Mutating a nanobody against PilT

The target is the bacterial twitching motility protein PilT.

Target sequence: MILLDTHTWVWWLTHPEKVSLSAQQTIKQATKEGEVGISAISCWEVAMLVAKGRLGFSVDVEAWVEKALSLGEMKLLELTPQIAIRATRLPGDFHGDPADRFLISTAMTHGIVLVTKDEAIHKYPHCRSIW

Starting nanobody, numbered sequentially along the chain: QVQLQESGGGLVQPGGSLRLSCAASGSISSFSIMGWYRQDPGKGRELVALIQSVGTELYAGSVKGRFTISRDNAKNTVYLEMSSLKPEDTAVYYCNALRSGEGLSYEEFWGQGTQVTVSS

Co-folded model of the target and the binder:
């Protein structure tokens, strides 16, 4: 199983040509196996971007999220108490915003790779990440 | 303005096959994603299949292995090959296309719909 960060999830479903070739191949393979994970925090991030006017859809954001999760049989990964607490206790130095910390915590708790363009996450040695 | 026109719907018996076509009034090479949705009366539109400009095909679990999506850029047409049809596949099928804009913006286009009815 792989985990998409929020931007990768949105790009994959709206601008797939902006996803790197390596990430495309990985997502495509995981899709065949039904092993693409999306964090509940990414649903919140998409909604926040829409509320702030930084992301726009022709449909309501709730309808967009429902449609987006149904694509490729993506698995919604819950924000459990364990994941939430672990996000405050990430080993080493990671000073990203709360959403990034939740995504890293989710990936580490499930032992899976995080697909992200974010260079700060790539430099973080305790989370496996690709782009 | 781009227009999408579906065709190929109709009445078919369970286990039968249909091919839906979606012809675009302009080049489909400009669309990042094209696909098919279906709708029962009183419900929202449900994803059936998508084909991305990068070649990836995405299917709803209920149709995986039975339906195949494809595109023909020369004919500006997207197809849905439906096989092993079940009564549950009865719906209005809509063609959908997304054209990428700047940032995360996009334009969305819908066809008029074509009826598929699976009954004995």
């Amino acid at each position: 199983m792989i985990l998409l960060d929020t931007h990768t999830w949105v790009w994959w479903l709206t601008h797939p040509e902006k996803v790197s070739l390596s990430a495309q191949q990985t997502i495509k393979q995981a899709t065949k196996e039904g092993e693409v994970g999306i964090s509940a925090i990414s649903c919140w991030e998409v909604a926040m971007l829409v509320a702030k006017g930084r992301l726009g859809f022709s449909v309501d954001v709730e309808a967009w999220v429902e449609k987006a999760l149904s694509l490729g049989e993506m698995k919604l990964l819950e924000l459990t108490p364990q994941i939430a607490i672990r996000a405050t206790r990430l080993p080493g130095d990671f000073h990203g915003d709360p959403a990034d910390r939740f995504l890293i915590s989710t990936a580490m708790t499930h032992g899976i790779v995080l697909v992200t363009k974010d260079e700060a996450i790539h430099k973080y040695p305790h989370c496996r990440s690709i782009w | 303005q781009v227009q999408l026109q579906e065709s190929g719907g109709g009445l078919v018996q369970p286990g039968g096959s249909l091919r839906l076509s979606c012809a675009a009034s302009g080049s489909i090479s400009s669309f990042s994603i094209m696909g098919w949705y279906r709708q029962d009366p009183g419900k929202g539109r449900e994803l059936v299949a998508l084909i991305q400009s990068v070649g990836t095909e995405l299917y709803a679990g209920s149709v995986k292995g039975r339906f195949t999506i494809s595109r023909d850029n020369a004919k500006n047409t997207v197809y849905l090959e439906m096989s092993s049809l079940k009564p549950e596949d009865t719906a209005v099928y809509y063609c959908n296309a997304l054209r990428s804009g700047e940032g995360l913006s996009y334009e969305e286009f819908w066809g008029q719909g074509t009826q598929v009815t699976v009954s004995s």

All structures and binding outcomes here come from computation, and none was measured.

The first candidate made the nanobody mutations Ser32→Gly/Gly101→Ala. Ser32 in CDR1 had hydrogen-bonded to the backbone of target Thr14, and the backbone of Gly101 in CDR3 to target His15. The pair was predicted to be harmful, and the starting sequence remained the working design. No reliable binding arrangement emerged. Losing the serine hydroxyl or crowding the glycine position could each have been responsible.

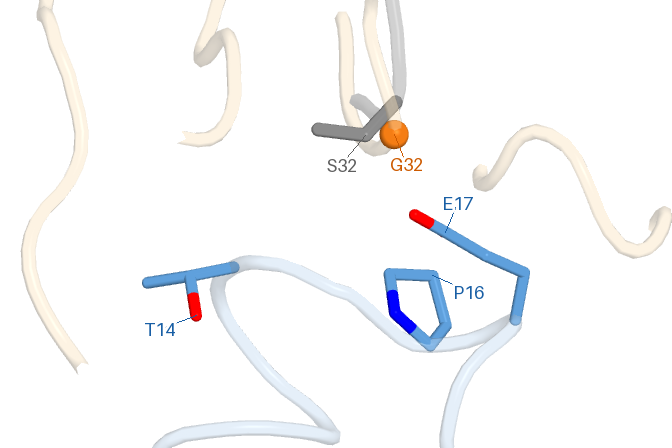
Ser32→Gly near target Thr14, Pro16 and Glu17, with the old side chain in gray, the new in orange and target residues in blue. Each close-up shows one of several predicted models, with close polar atoms joined by dashes; the text goes by what most predictions agree on, which may be fewer bonds.

Tyr106→Glu changed a CDR3 residue that had rested against target Thr14 and Phe57. The candidate scored far below the working design and was dropped. Its placement was uncertain, but a charged carboxylate was probably a poor substitute for an aromatic ring on this partly nonpolar surface.

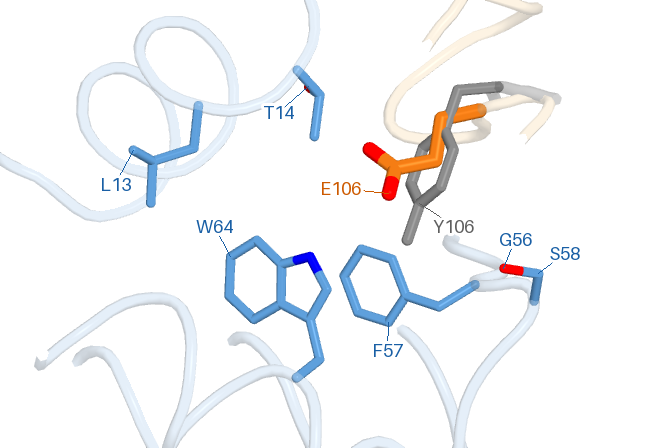
Tyr106→Glu, overlaid on the earlier design's pose, with target Thr14, Phe57 and Trp64.

Leu58→Ile/Tyr106→Gly altered the same tyrosine along with a CDR2 leucine that had only grazed target Trp12, Thr31, Leu71 and Gly72. The predicted effect was negative, so neither mutation was kept. The candidate could not be positioned reliably. A second loss without the ring suggested that it mattered, although isoleucine may have contributed.

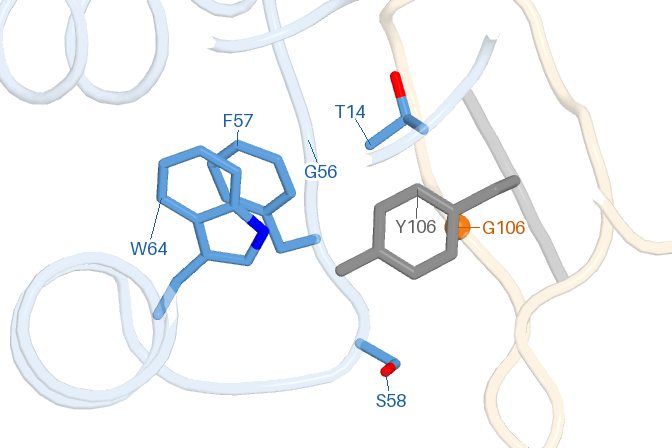
Tyr106→Gly beside target Thr14, Phe57 and Ser58.

Next came Ser53→Thr/Leu104→Lys. Ser53 in CDR2 had lightly brushed target Pro16 and Glu17, while Leu104 in CDR3 lay against target Val10, Trp11 and Leu55. The result was a large predicted loss, and the pair was discarded. With no dependable model, the cause remained open, though a charge among those hydrophobic side chains would be expected to be costly.

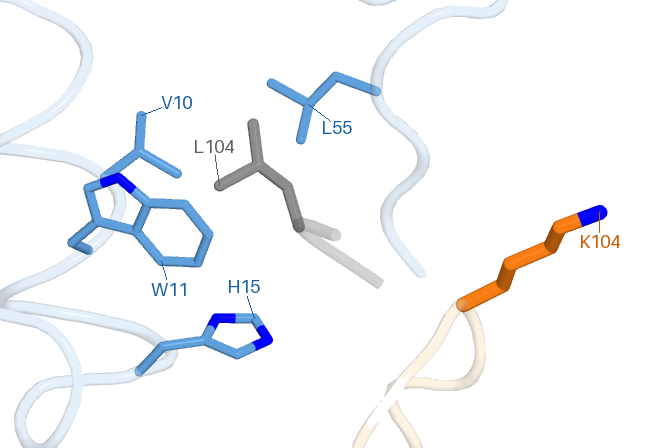
Leu104→Lys, overlaid on the earlier design's pose, with target Val10, Trp11 and Leu55.

In Ile33→Thr/Gln52→Leu, the CDR1 isoleucine had touched target Leu13. The CDR2 glutamine had lain against target Trp12 and Pro16 and hydrogen-bonded to the Trp12 backbone. This candidate was predicted to bind much more tightly and became the working design. Thr33 now hydrogen-bonded to the backbone of target Leu13, and Leu52 kept the packing without glutamine's hydrogen bond. Each side chain plausibly suited its surroundings better, with a hydroxyl beside exposed backbone and a hydrocarbon against two rings, but their effects could not be separated.

Elsewhere, nanobody Leu47 and Leu98 gained contact with target Lys67 and Thr14, respectively, and nanobody Lys64 formed a salt bridge with target Glu73. Nanobody Ser100 lost its hydrogen bond to target Thr14, and nanobody Glu108 its salt bridge to target Lys67.

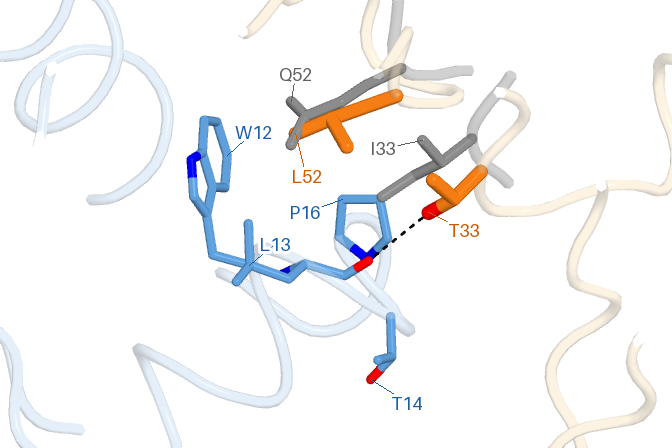
Ile33→Thr/Gln52→Leu among target Trp12, Leu13, Thr14 and Pro16.

Glu102→Ala/Leu104→Val shortened two CDR3 side chains. Glu102 had made only glancing contact with target Lys18, whereas Leu104 in this design met target His7, Trp11 and Leu55. The pair was predicted to be very harmful and was set aside. Ala102 had no persistent partner, and Val104 reached only target Leu55. Valine was probably too short for the patch, though removing the negative charge near Lys18 may also have counted.

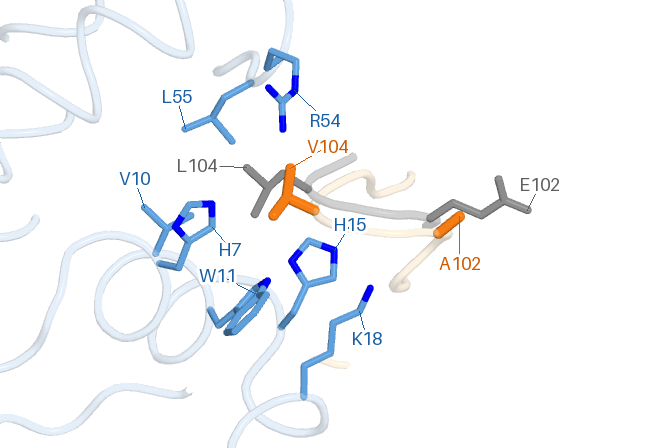
Glu102→Ala/Leu104→Val with target His7, Trp11, Lys18 and Leu55.

Leu52→Val/Leu58→Pro replaced two CDR2 leucines, the first lying against target Trp12 and Pro16, the second now against target Leu71 and Glu73. It scored far below the working design, and both leucines stayed. No clear binding mode was found. Valine may have lacked reach, and proline, which restricts the backbone and has no amide hydrogen, may have distorted the strand.

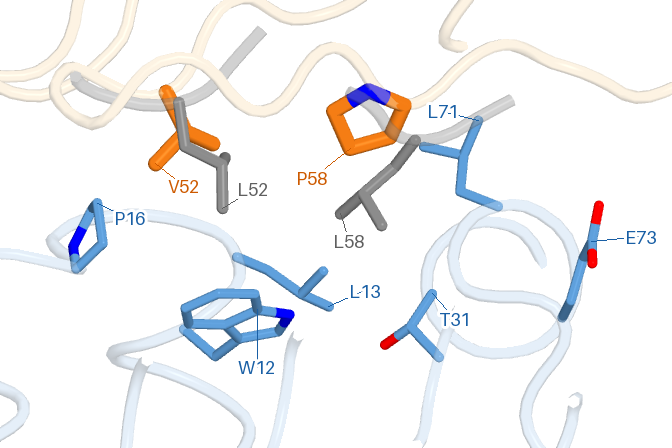
Leu52→Val/Leu58→Pro with target Trp12, Pro16, Leu71 and Glu73.

Phe31→Ala/Thr33→Arg/Val54→Leu spanned CDR1 and CDR2. Phe31 had no lasting target contact, and Thr33 bonded to the backbone of target Leu13. Val54 sat among target Trp12, Pro16, Gln24 and Lys28, its backbone hydrogen-bonded to that lysine. The predicted effect was strongly negative, and none was retained. The complex was too uncertain to assign blame. Arginine or leucine could have crowded the interface, or Phe31 could have been supporting its own loop.

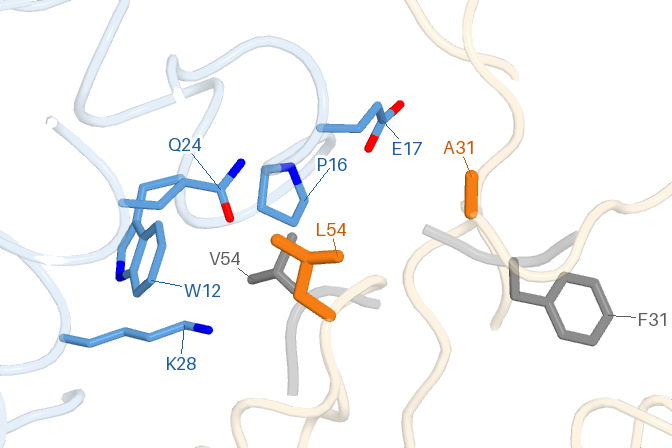
Phe31→Ala and Val54→Leu with target Trp12, Pro16, Gln24 and Lys28.

Tyr59→Gly removed the side chain of a CDR2 residue whose backbone had hydrogen-bonded to that of target Gly72. A large predicted loss followed, and tyrosine was kept. Gly59 only skimmed target Ser70, Leu71 and Gly72, and the bond was gone. Glycine can make the same backbone bond in principle, so its flexibility probably loosened a strand that tyrosine had held in position.

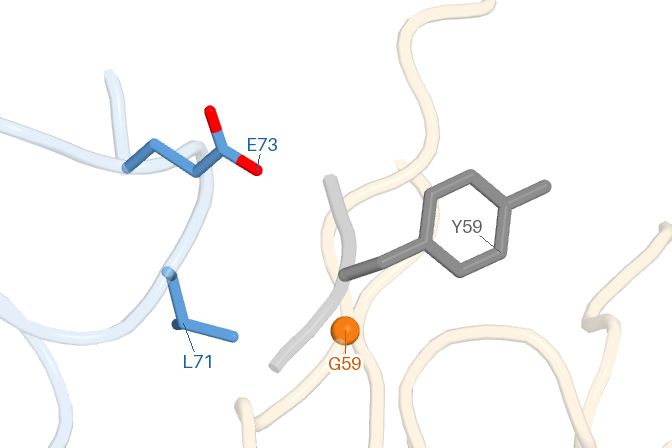
Tyr59→Gly near target Leu71 and Glu73.

Leu52→Thr changed only the leucine resting on target Trp12 and Pro16. The candidate was predicted to bind far more weakly and was not adopted. Its contacts could not be established. Glutamine and leucine had both reached these rings, so threonine, short and branched near the backbone like valine, was probably the wrong shape.

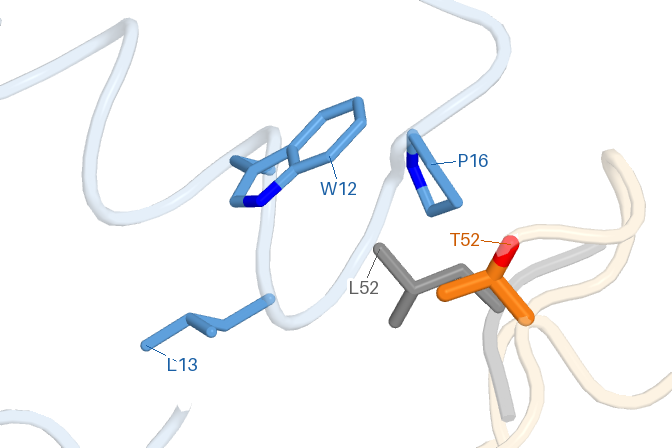
Leu52→Thr beside target Trp12, Leu13 and Pro16.

Val54→Trp put a large aromatic where valine had nestled among target Trp12, Pro16, Gln24 and Lys28. This was predicted to be very harmful, so valine remained. The modelling gave no trustworthy complex. The site likely had little spare room, which would also fit the loss with the candidate containing Leu54.

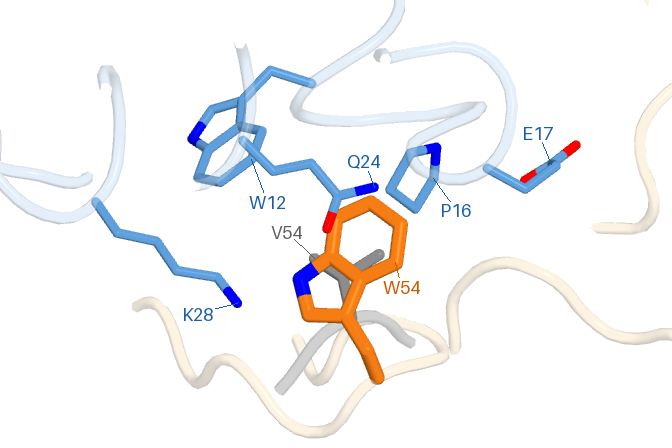
Val54→Trp among target Trp12, Pro16, Gln24 and Lys28.

Thr33→Leu/Leu52→Thr exchanged the residue bonded to the backbone of target Leu13 with the one covering target Trp12 and Pro16. It scored far below the working design and was abandoned. Its orientation on the target was unresolved. Leu33 could not supply a hydroxyl, but Thr52 alone had already brought a large predicted loss, so little could be learned about position 33.

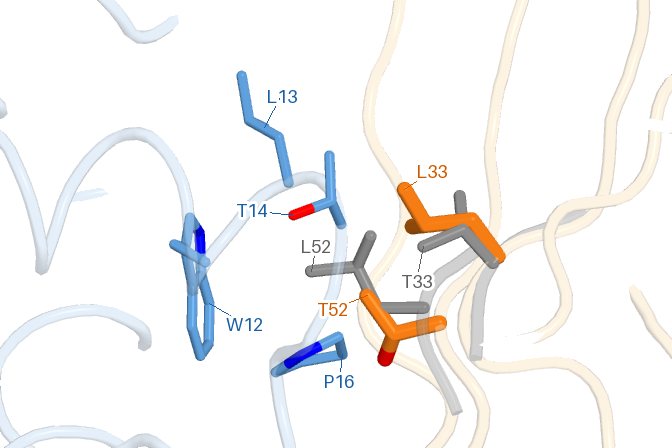
Thr33→Leu/Leu52→Thr, overlaid on the earlier design's pose, with target Trp12, Leu13 and Pro16.

Glu102→Asp/Gly103→Ser altered neighbours in CDR3. Glu102 had brushed target Lys18, and the Gly103 backbone had hydrogen-bonded to it. The predicted effect was negative, leaving the working design unchanged. Asp102 made no consistent contact, and the Ser103 backbone bonded to target Trp11 instead. The shorter acid or the loss of glycine's conformational freedom may have drawn the loop away from Lys18.

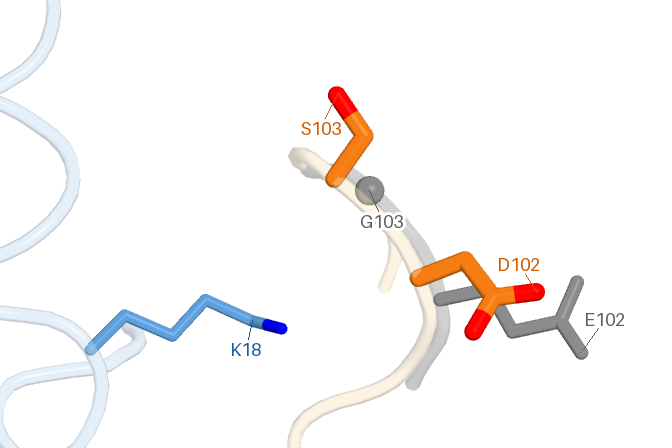
Glu102→Asp/Gly103→Ser near target Lys18.

Ser32→Lys replaced the hydroxyl bonded to the backbone of target Thr14 with a long, charged chain. The outcome was a large predicted loss, and serine stayed. No convincing placement was obtained. Lysine probably could not reproduce that short-range bond, which glycine would also have lacked.

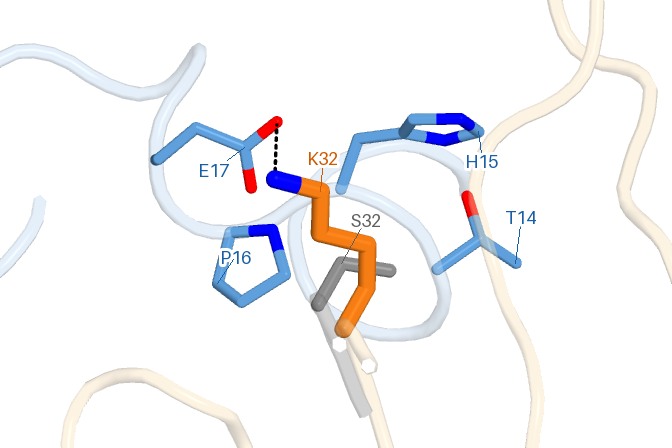
Ser32→Lys with target Thr14, His15, Pro16 and Glu17.

Leu50→Phe enlarged a CDR2 residue that, in the working design, had only just reached target Leu13. The candidate was predicted to bind much more weakly and was passed over. It had no well-defined pose, and the leucine's slight contact did not explain the result. The ring may have disturbed neighbouring nanobody side chains.

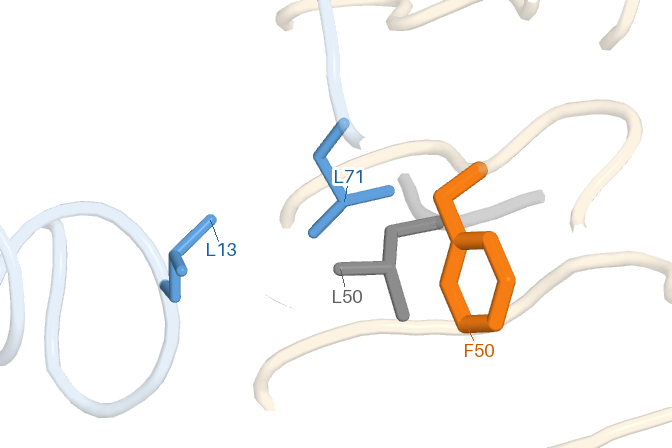
Leu50→Phe near target Leu13 and Leu71.

Thr56→Phe enlarged a CDR2 residue that had leaned on target Trp12. It was predicted to be helpful, and this candidate became the working design. Phe56 kept that contact and extended to target Lys28 and Thr31, probably covering more nonpolar surface, including the hydrocarbon part of the lysine. Nanobody Thr33 also gained packing against target Thr14 and Pro16, and the backbone of nanobody Gly103 bonded to target Trp11.

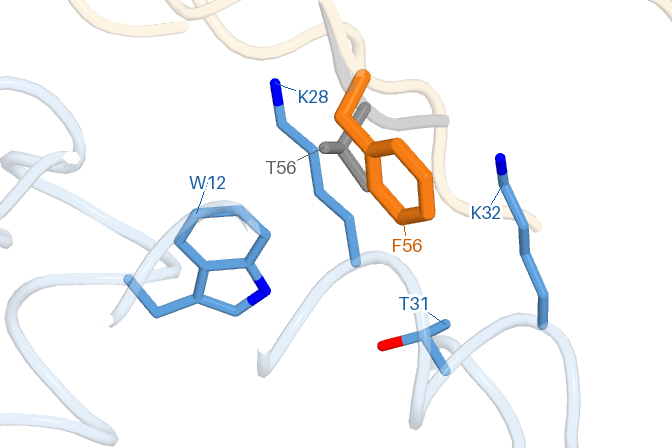
Thr56→Phe with target Trp12, Lys28 and Thr31.

Phe56→Thr/Glu57→Ser/Leu104→Phe combined a reversal with two new mutations. Phe56 had touched target Trp12, Lys28 and Thr31, its CDR2 neighbour Glu57 had no regular partner, and Leu104 in this design met target His7 and Val10. The candidate scored above the working design and replaced it. Thr56 retained only the Trp12 contact, Ser57 grazed target Thr31 and Glu73, and Phe104 spread across target His7, Val10, Trp11 and Leu55.

Nanobody Tyr37 gained contact with target Lys67, while nanobody Leu58 packed against target Glu73 and the backbone of nanobody Tyr59 bonded to it. Nanobody Thr33 lost its contact with target Thr14, and nanobody Tyr106 a bond to the backbone of target Gly56. Fuller coverage at 104, or one less acid near target Glu73, may have outweighed giving up Phe56, but neither mutation was tested alone.

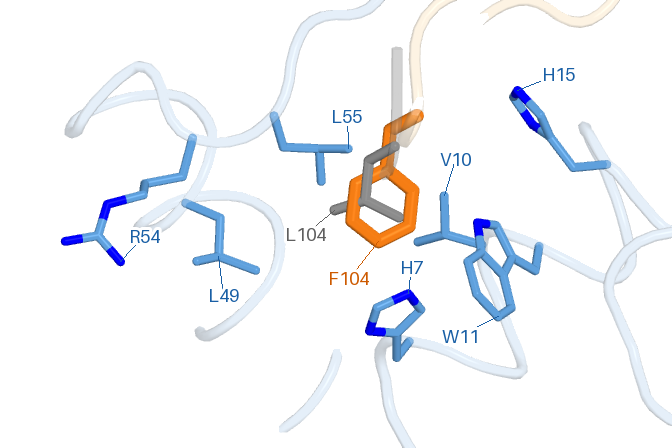
Leu104→Phe among target His7, Val10, Trp11 and Leu55.

That candidate was the best overall. It carried Ile33→Thr/Gln52→Leu/Glu57→Ser/Leu104→Phe, had a confidently modelled interface, and was predicted to bind far more tightly than the starting nanobody.

Final sequence: QVQLQESGGGLVQPGGSLRLSCAASGSISSFSTMGWYRQDPGKGRELVALILSVGTSLYAGSVKGRFTISRDNAKNTVYLEMSSLKPEDTAVYYCNALRSGEGFSYEEFWGQGTQVTVSS

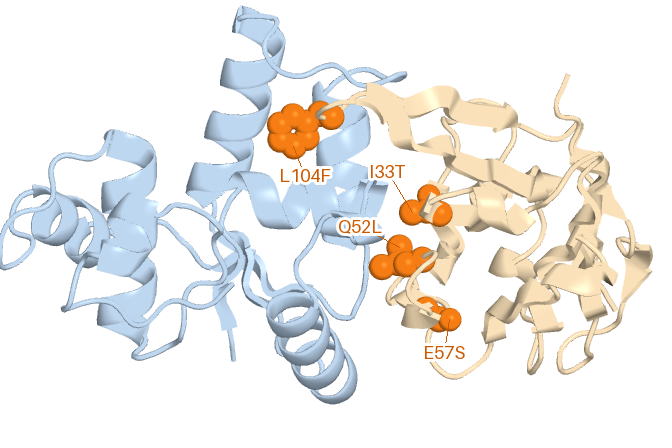
The whole final complex, with the target in pale blue, the nanobody in pale orange and side chains that differ from the start as orange spheres.

For this target, the predictions favored well-fitted hydrophobic side chains on two patches. Target Trp12 and Pro16 suited leucine at nanobody position 52 and compact valine at 54. Target His7, Val10, Trp11 and Leu55 suited a large nonpolar residue at nanobody position 104, phenylalanine in the best design. Nanobody Tyr106 supplied a further ring against target Thr14 and Phe57. Phenylalanine at 56 was a predicted gain alone, although the best design did without it.

Around these patches, the predictions favored small polar residues at nanobody positions 32 and 33, near target Leu13 to Pro16. They also favored keeping nanobody Gly101 and Gly103, whose backbones bonded to target His15 and Lys18, and nanobody Tyr59, paired with the backbone of target Gly72. They argued against charge at nanobody positions 32, 104 and 106, short branched residues at 52 and 104, aromatic bulk at 50 and 54, and glycine at 59, with the evidence firmest where a mutation had been tested alone.